Residue choices in a helical minibinder against an AraC effector-binding domain

The target is an AraC effector-binding domain-containing protein from the Bacteroidota/Chlorobiota group, and the sequence shown may be one domain of a longer protein.

Target sequence: MDTKIIHEPLEISIYGFSGVALNKDYVGTAFRLMDKMWGIVKSQNIADEGVNIWIYEPDEQVFAGVKLKDVPPQDSGLEFKKIIINRYAYYKHTGPYNMIPQAGSKMKKEIAEQGYNISSPYIEIYGHSTPDPAKSETELLMALKE

The binder is a 72-residue minibinder whose contacts come from two helices and the loop between them.

Starting binder sequence: MTEEEEEELLEDLKIRYEQLKPVAEEFLEEVRSGKRESPEYDPNLHMALQMYKGAKKEYFEYKKKLKKKRKQ

Predicted structure:
């Protein structure tokens, strides 16, 4: 099985924007939130770590953000999001972005086979941009019920 | 896979393709109107195009595969 179960707590602190995925358009909503966040980060010259993080929570909630090197100016307009998960399933997808849904489906099957139940949040961590889609790295994290 | 599972996957691929298409088209229209840089200088547009083109290819290739399989 390629899906790892991690029993150590994870903390993620990022800056970006939240929104609701109307008509369950999660990927479209995440893209538009991410684009808005990058507009501010670039225009205000905010130092970032270059790693996009998309967070999905119940009630069609989406957050798209980035880790920053320092706390941004209070008036930047960026929202702060902190996530702490105590136990989660982890899978690193190497390859084209369009294969991420299949990787997620495989994760869900492997989680169930190991006797765990999926909770919230679901997190996608997009590695640095690469010209070769086959070398793209996307980390998929699924919180597990205690 | 059962035929039910194949149709569910085809529908999921279709939905993803259809959701990514307007994102890519909106960003490309911004390029045409001068509000956005070309993909070489805009990583968000580059990412949207990669996702859209990949989702489009996957959907239509799987659709063609199922159509061929069910003629047998």
């Amino acid at each position: 099985m390629d899906t790892k179960i991690i029993h150590e707590p994870l903390e993620i602190s990022i800056y970006g924007f939240s929104g609701v995925a109307l008509n369950k358009d999660y990927v479209g909503t995440a893209f538009r939130l991410m684009d808005k966040m990058w507009g501010i980060v670039k225009s205000q010259n905010i130092a970032d770590e270059g790693v996009n993080i998309w967070i999905y929570e119940p009630d069609e909630q989406v957050f798209a953000g980035v880790k920053l090197k320092d706390v941004p100016p209070q008036d930047s307009g960026l929202e702060f999001k902190k996530i702490i998960i105590n136990r989660y399933a982890y899978y690193k997808h190497t390859g084209p972005y369009n294969m991420i849904p299949q990787a997620g489906s495989k994760m869900k099957k492997e989680i169930a086979e190991q006797g765990y139940n999926i909770s919230s949040p679901y997190i996608e961590i997009y590695g640095h941009s690469t010209p070769d889609p086959a070398k793209s790295e996307t980390e998929l994290l699924m919180a597990l019920k205690e | 896979m059962t035929e039910e599972e194949e149709e569910e996957l085809l529908e999921d691929l279709k939905i993803r393709y259809e959701q990514l298409k307007p994102v890519a088209e909106e960003f490309l229209e911004e390029v045409r109107s001068g509000k956005r840089e070309s993909p070489e200088y805009d990583p968000n547009l580059h990412m949207a195009l990669q996702m859209y083109k990949g989702a489009k290819k996957e959907y239509f290739e799987y659709k063609k595969k199922l159509k061929k399989k069910r003629k047998q």

Every structure and every effect on binding described here is a model's reasonable guess, not a laboratory result.

The site on the target is a mostly nonpolar surface with charges around it. Target helix residues Val27, Phe31, Met34 and Trp38 supply much of the greasy area, joined by Trp54 and Tyr126 from strands and by Tyr97 and Met99. Polar and charged groups sit among them: Asp25, Arg32, Asp35, Asn98 and Gln102, with exposed backbone at Asn23 and Lys24.

In the starting design, helix 1 of the binder sets Leu20 and Val23 against target Phe31, Arg16 against Pro101, and Gln19 beside Asp25, where its side chain also hydrogen-bonds to the backbone of Lys24. Binder Glu26 forms a salt bridge with target Arg32, and Arg36 in the loop forms one with Asp35. From helix 2, Met47 and Met51 reach the aromatic cluster of Phe31, Trp54, Tyr97 and Tyr126, while Ala48 rests on Phe31. Asn44 hydrogen-bonds to Asp35, and Glu58 to Asn98 and Gln102. Each round below replaces one or more binder residues in the running best, which at first is this starting design.

Round 1. Arg16Trp, Gln19Arg and Met47Val go in together, and the result is a far poorer predicted binder, so the starting design remains the running best. Before the change, Arg16 lies against target Pro101, Gln19 bonds to the backbone of Lys24, and Met47 touches Phe31, Met34, Trp54, Tyr97 and Tyr126. Afterwards the model finds no placement it trusts, so the new contacts cannot be read. Valine is shorter than methionine and may fill less of the aromatic cluster, but with three replacements at once the blame cannot be assigned.

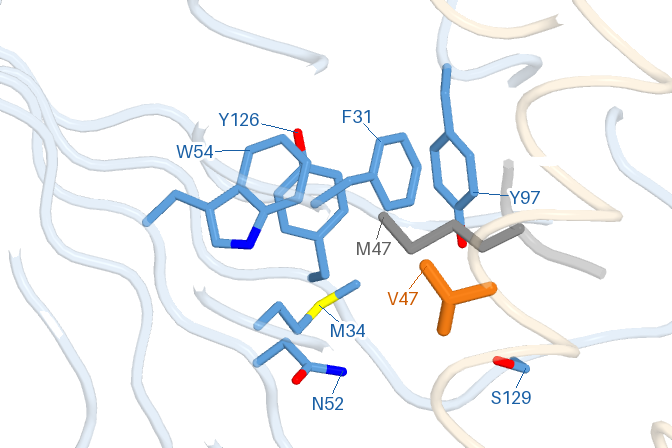
Met47Val in close-up, old side chain gray and new one orange, with target residues Phe31, Met34, Trp54, Tyr97 and Tyr126 among those in blue. Dashes in these pictures mark polar contacts in a single prediction; the description keeps to bonds found in a majority of the models.

Round 2. Met47Tyr, made alone, brings a large predicted loss, and the running best is unchanged. Met47 sits in the middle of helix 2 and touches five target residues, four of them aromatic. With tyrosine there, the model again loses a dependable placement of the binder. Tyrosine is bulkier and more rigid than methionine and carries a polar hydroxyl, so it probably suits this crowded nonpolar spot badly.

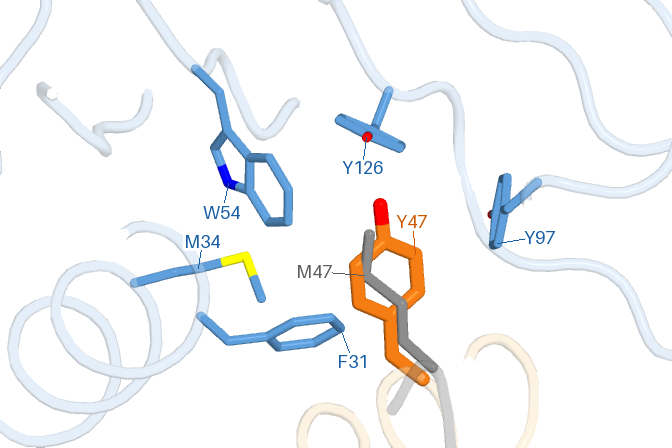
Met47Tyr in close-up, with target residues Phe31, Met34, Trp54, Tyr97 and Tyr126.

Round 3. Gln19Arg, on its own this time, is a better predicted binder and becomes the running best. Position 19 is on helix 1, beside target Asp25. Glutamine touches Asp25 and bonds to the backbone of Lys24; arginine keeps both contacts and adds a bond to the backbone of Asn23. Its positive charge next to the negative Asp25 is a likely reason for the gain. Elsewhere, binder Asn44 now touches Met34, and His46 bonds to the backbone of Thr130. The result also suggests that this replacement was not what spoiled round 1.

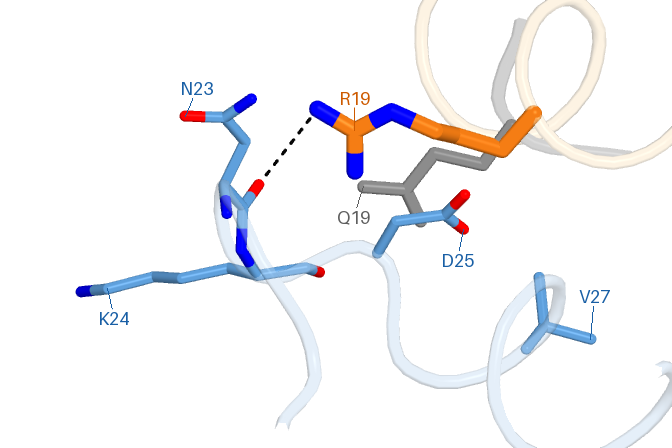
Gln19Arg in close-up, with target residues Asn23, Lys24, Asp25 and Val27.

Round 4. His46Trp leaves predicted binding about where it was, and it is not carried forward. Position 46 is near the start of helix 2, facing a target loop. Histidine's side chain bonds to the backbone of Thr130; tryptophan keeps that bond and also lies against Pro131. The extra nonpolar contact appears to be worth little, perhaps because it adds only one neighbor at the edge of the site.

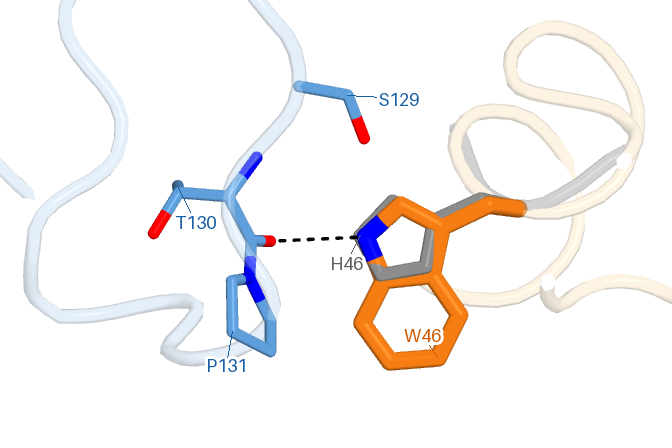
His46Trp in close-up, with target residues Ser129, Thr130 and Pro131.

Round 5. With Ala48Val, Ala55Ile and Glu58Arg combined, the design is less likely to bind, by the model, and the running best stays. Val48 still rests on target Phe31, as Ala48 did, and position 55 remains at the fringe of Asn98 with either residue. Arg58 keeps a hydrogen bond to Gln102 and gains contact with Met99, but the bond from Glu58 to Asn98 is gone. That lost bond may contribute, though the contacts do not show which of the three replacements matters most.

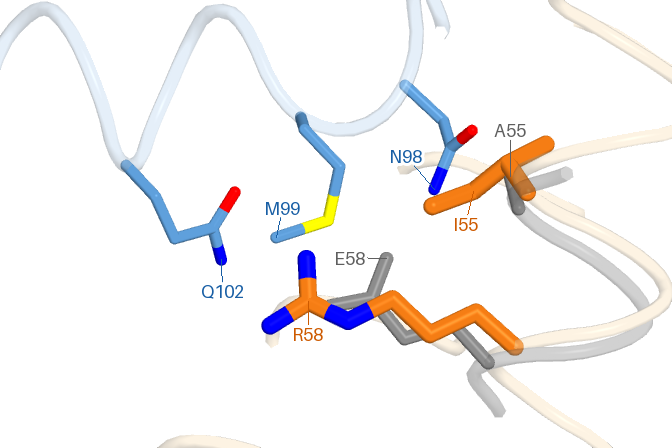
Glu58Arg and Ala55Ile in close-up, with target residues Asn98, Met99 and Gln102.

Round 6. Phe27His, Met47Ser and Met51Leu together make a far poorer predicted binder, and none is kept. In the running best, Phe27 lies against target Asp35, while Met47 and Met51 share the aromatic cluster of Phe31, Trp54, Tyr97 and Tyr126. The altered design has no placement the model is sure of. Serine is small and polar, so Met47Ser probably gives up much of the nonpolar contact, but the round does not separate its effect from the other two.

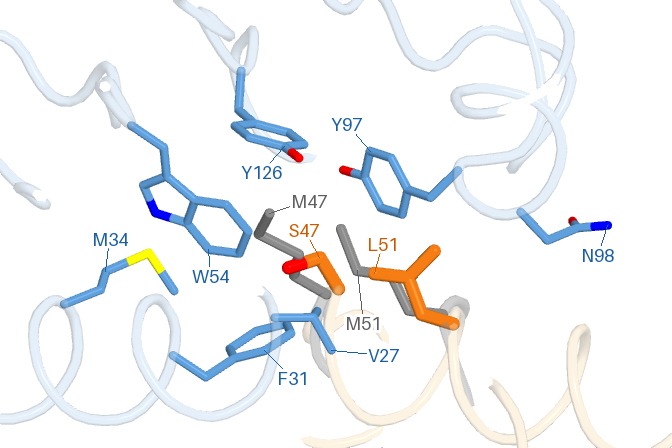
Met47Ser and Met51Leu laid onto the earlier design's pose, with target residues Val27, Phe31, Met34, Trp54, Tyr97, Asn98 and Tyr126.

Round 7. Met51Val is a single replacement, and its predicted loss is large; the running best stands. Met51 lies one helical turn after Met47 and touches target Phe31, Trp54, Tyr97 and Tyr126. Once valine takes its place, no trustworthy placement remains. The likeliest reason is reach: valine is nonpolar too, but shorter, so greasiness alone does not seem to be enough here.

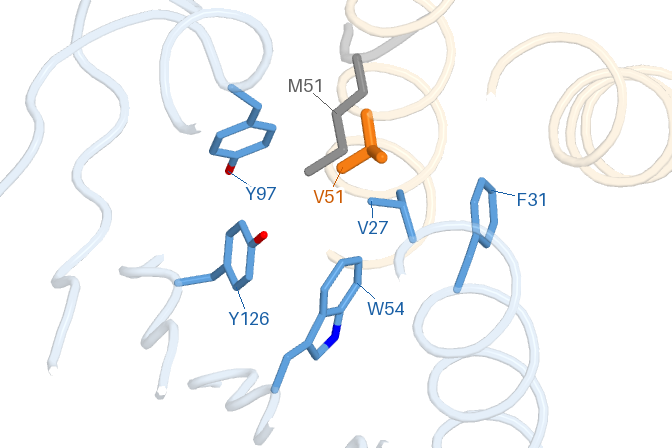
Met51Val in close-up, with target residues Val27, Phe31, Trp54, Tyr97 and Tyr126.

Round 8. Pro22Glu, Phe27Met and Ala48Tyr, made together, give a poorer predicted binder, and the running best does not change. Tyr48 gains contacts, touching Val27 and Gly28 as well as the Phe31 that Ala48 already met. Met27 turns from Asp35 to Phe31, and Glu22 finds no steady partner. Meanwhile Leu20 loses Phe31 and His46 loses its bond to the backbone of Thr130. The bulk of Tyr48 may disturb its neighbors, although the other two replacements could share the cause.

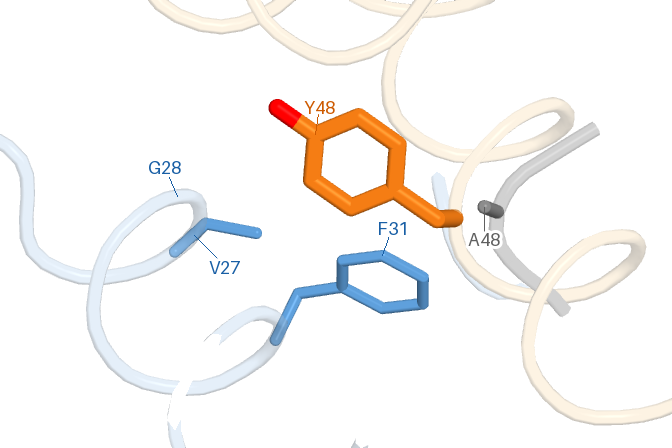
Ala48Tyr in close-up, with target residues Val27, Gly28 and Phe31.

Round 9. Arg16Leu is a predicted gain, and the design carrying it becomes the running best. On helix 1, Arg16 had lain against target Pro101; Leu16 instead touches Val27 and Asn98. Leucine is nonpolar and uncharged, which probably suits the Val27 side of the surface better. Contacts shift on helix 2 as well: Met51 reaches Asn98 but loses Trp54, the backbone of Gly54 hydrogen-bonds to Asn98, and Glu58 meets Met99, while Asn44 loses Met34 and Gln50 loses Tyr97.

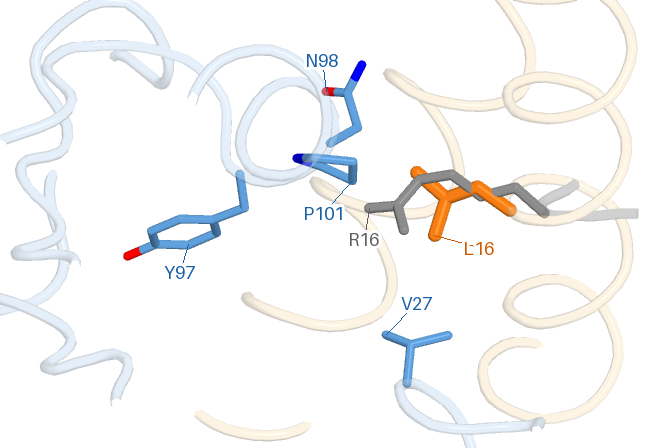
Arg16Leu in close-up, with target residues Val27, Tyr97, Asn98 and Pro101.

Round 10. Ala48Lys is a much poorer predicted binder and is dropped. Lysine still touches Phe31 and even forms a salt bridge with target Asp35, yet the prediction falls sharply. A long charged side chain beside Phe31 is probably a poor exchange for a small nonpolar one. Other contacts move too: binder Glu26 loses its salt bridge with target Arg32, and Leu16 loses Asn98, although binder Asp42 gains a salt bridge with target Lys42. A new salt bridge, then, does not guarantee a better prediction.

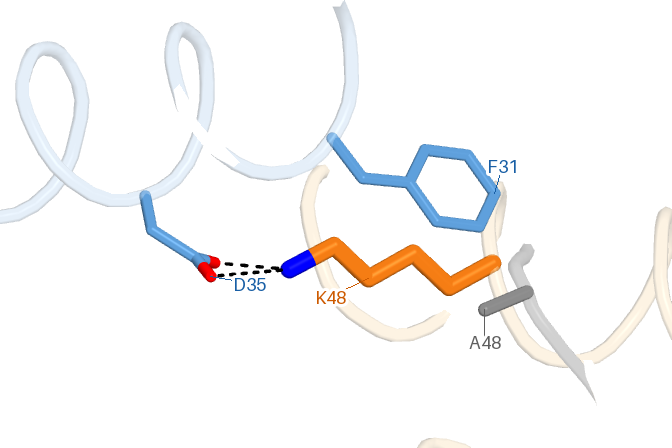
Ala48Lys in close-up, with target residues Phe31 and Asp35.

Round 11. Ser33Lys makes no real difference to the prediction, so the running best is kept as it was. Position 33 is at the end of helix 1, and neither serine nor lysine has a steady contact with the target there. With no partner in reach, a change of size and charge has little to act on.

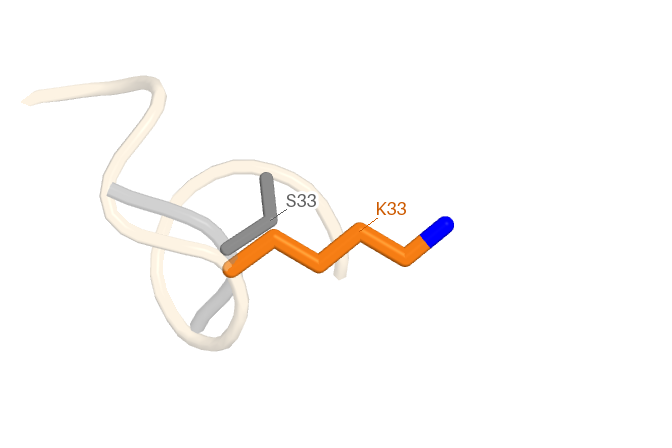
Ser33Lys in close-up; no target residue is close enough to be drawn.

Round 12. Leu20Met, Ser33Lys and Asn44Ile, taken together, are a better predicted binder, and all three are carried forward in the new running best. Met20 touches the same target residues as Leu20, Val27 and Phe31. Asn44 had bonded to Asp35 and touched Trp38; Ile44 gives up the bond but lies against Met34, Asp35 and Trp38. A nonpolar side chain plausibly suits Met34 and Trp38 better than asparagine does. Since Ser33Lys changed nothing alone, the gain more likely comes from Leu20Met, Asn44Ile or the pair, which this round cannot separate.

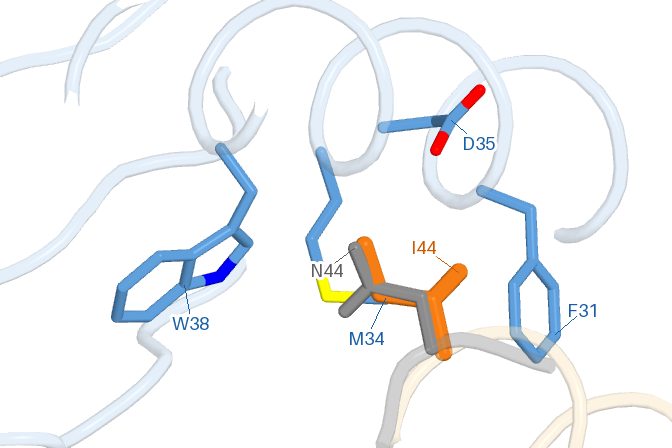
Asn44Ile in close-up, with target residues Phe31, Met34, Asp35 and Trp38.

Round 13. Gly54Thr makes the design far less likely to bind, by the model, and it goes no further. In the running best, the backbone of Gly54 on helix 2 hydrogen-bonds to target Asn98. Thr54 touches Pro96 instead, and that bond disappears. Met51 also loses Asn98, and Glu58 loses Met99. Glycine has no side chain, so even threonine's modest bulk may be too much for a close approach here.

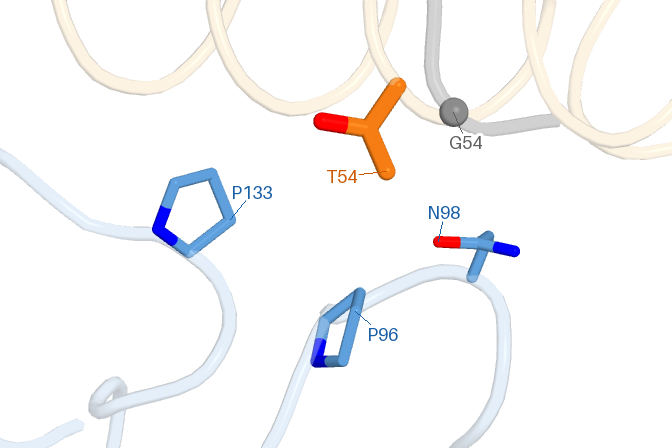
Gly54Thr in close-up, with target residues Pro96, Asn98 and Pro133.

Round 14. Arg19Trp, Met51Trp and Ala55His in combination bring a large predicted loss, and the running best holds. Trp51 touches more of the target than Met51 did, adding Val27, Ile100 and Tyr126 but losing Asn98, and His55 now rests on Asn98. Trp19 still touches Asp25 but no longer bonds to the backbone of Asn23. Losing arginine's positive charge beside Asp25 may hurt, though the three effects cannot be told apart. More contacts clearly do not ensure a better prediction.

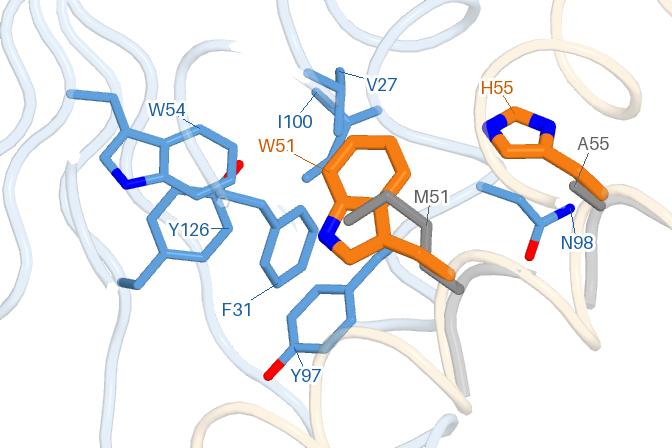
Met51Trp and Ala55His in close-up, with target residues Val27, Phe31, Trp54, Tyr97, Asn98, Ile100 and Tyr126.

Round 15. Leu16His gives a far poorer predicted binder, leaving the running best in place. Histidine touches the same two target residues as leucine, Asn98 and Pro101, so the list of partners does not account for the drop. Histidine's polarity is a possible reason, in line with the gain seen when leucine replaced the charged arginine here. Met51 also exchanges Asn98 for Tyr126.

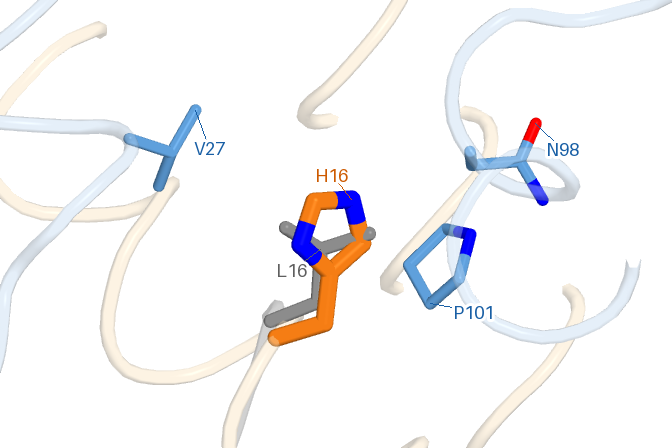
Leu16His in close-up, with target residues Val27, Asn98 and Pro101.

Round 16. Pro22Asp is predicted to bind about as well as the running best, which is retained. Position 22, on helix 1, only skirts target Arg32, and aspartate comes no closer than proline. The opposite charges might be expected to attract, but no salt bridge forms between them. Arg19 does gain one with Asp25, without a visible benefit in the prediction.

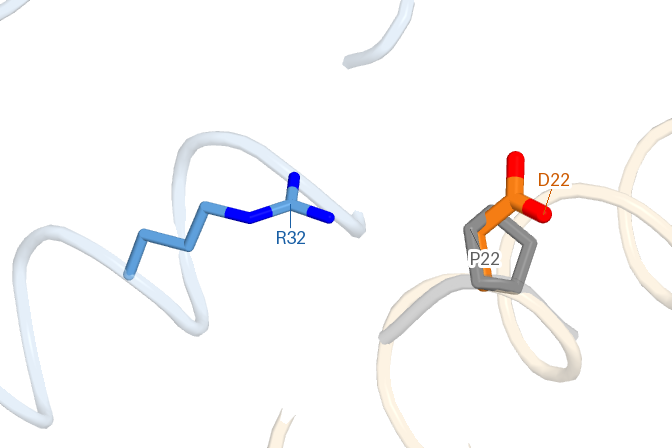
Pro22Asp in close-up, with target residue Arg32.

Round 17. Pro22Arg tries the opposite charge at that position, and the prediction again hardly moves; the running best is unaltered. Arg22 has no steady contact with the target, which is unsurprising when the nearest residue, Arg32, is also positive. As in round 16, Arg19 picks up a salt bridge with Asp25, and here it also bonds to the backbone of Lys24.

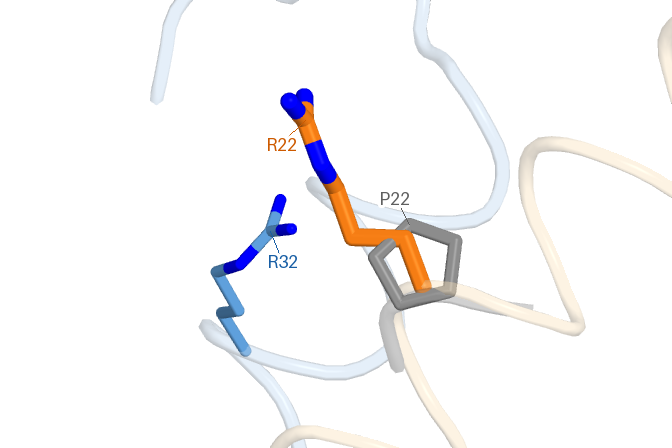
Pro22Arg in close-up, with target residue Arg32.

Round 18. Ile44Val comes out level with the running best and is not adopted. Valine touches the same three target residues as isoleucine: Met34, Asp35 and Trp38. The two side chains are both nonpolar and differ little in size, which probably explains the even result. Met47 regains contact with Met34, again with no clear effect.

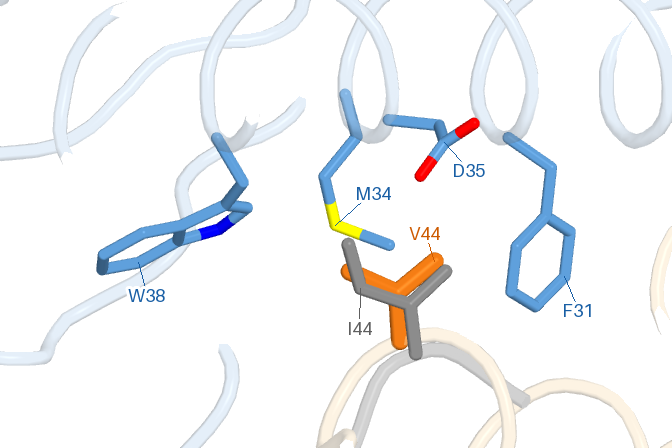
Ile44Val in close-up, with target residues Phe31, Met34, Asp35 and Trp38.

Round 19. Asp12Gln produces no clear predicted change, and the running best stays. Asp12, on helix 1, merely grazes target Gln102. Gln12 makes far more of the spot: its side chain bonds to the backbone of Pro101 and to Gln102 and Ser105, and it lies against Pro101 as well. The contacts do not explain why so many additions fail to improve the prediction.

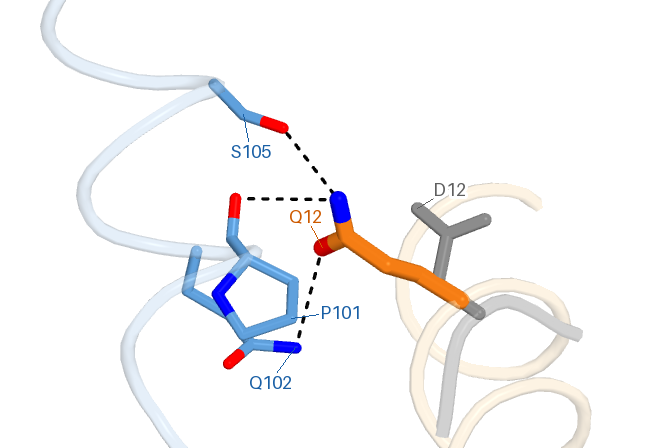
Asp12Gln in close-up, with target residues Pro101, Gln102 and Ser105.

The overall best is therefore the design from round 12. It differs from the start by Arg16Leu, Gln19Arg, Leu20Met, Ser33Lys and Asn44Ile, and is by a wide margin the better predicted binder of the two.

Final binder sequence: MTEEEEEELLEDLKILYERMKPVAEEFLEEVRKGKRESPEYDPILHMALQMYKGAKKEYFEYKKKLKKKRKQ

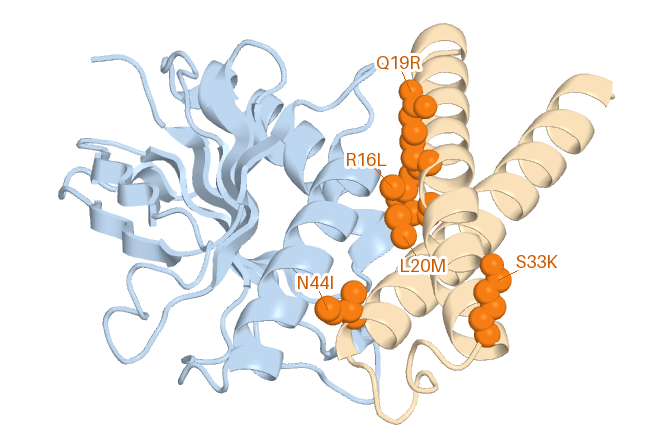
The whole final complex, target pale blue and binder pale orange, with the side chains that differ from the start as orange spheres.

What this target wants from a binder, as far as the predictions go, is a nonpolar helix 2 set into the aromatic cluster. Methionine is favored at positions 47 and 51, where it meets Phe31 and Tyr97. Met47Tyr and Met51Val each fail badly alone, and the other replacements tried there fail in company, so long, flexible, nonpolar side chains look safest. Position 48, against Phe31, seems to want something small and uncharged: lysine is much worse alone, while valine and tyrosine appear only in poorer combinations. Position 44 accepts isoleucine or valine beside Met34 and Trp38, and glycine is favored at 54, where its backbone meets Asn98.

On helix 1, the predictions favor leucine at 16, over both arginine and histidine, and arginine at 19, near Asp25 and the backbone of Asn23. Methionine at 20 is compatible with the best design, but its own contribution is unproven. The salt bridges from Glu26 to Arg32 and from Arg36 to Asp35 persist in the final design and are sensible to keep, though neither residue was itself varied.

Positions 12, 22, 33 and 46 tolerate the single replacements tried, so they offer freedom more than predicted gain. What to avoid is a short or polar side chain in the aromatic cluster, a charge against Phe31, a side chain at position 54, and the assumption that an extra contact must mean stronger predicted binding.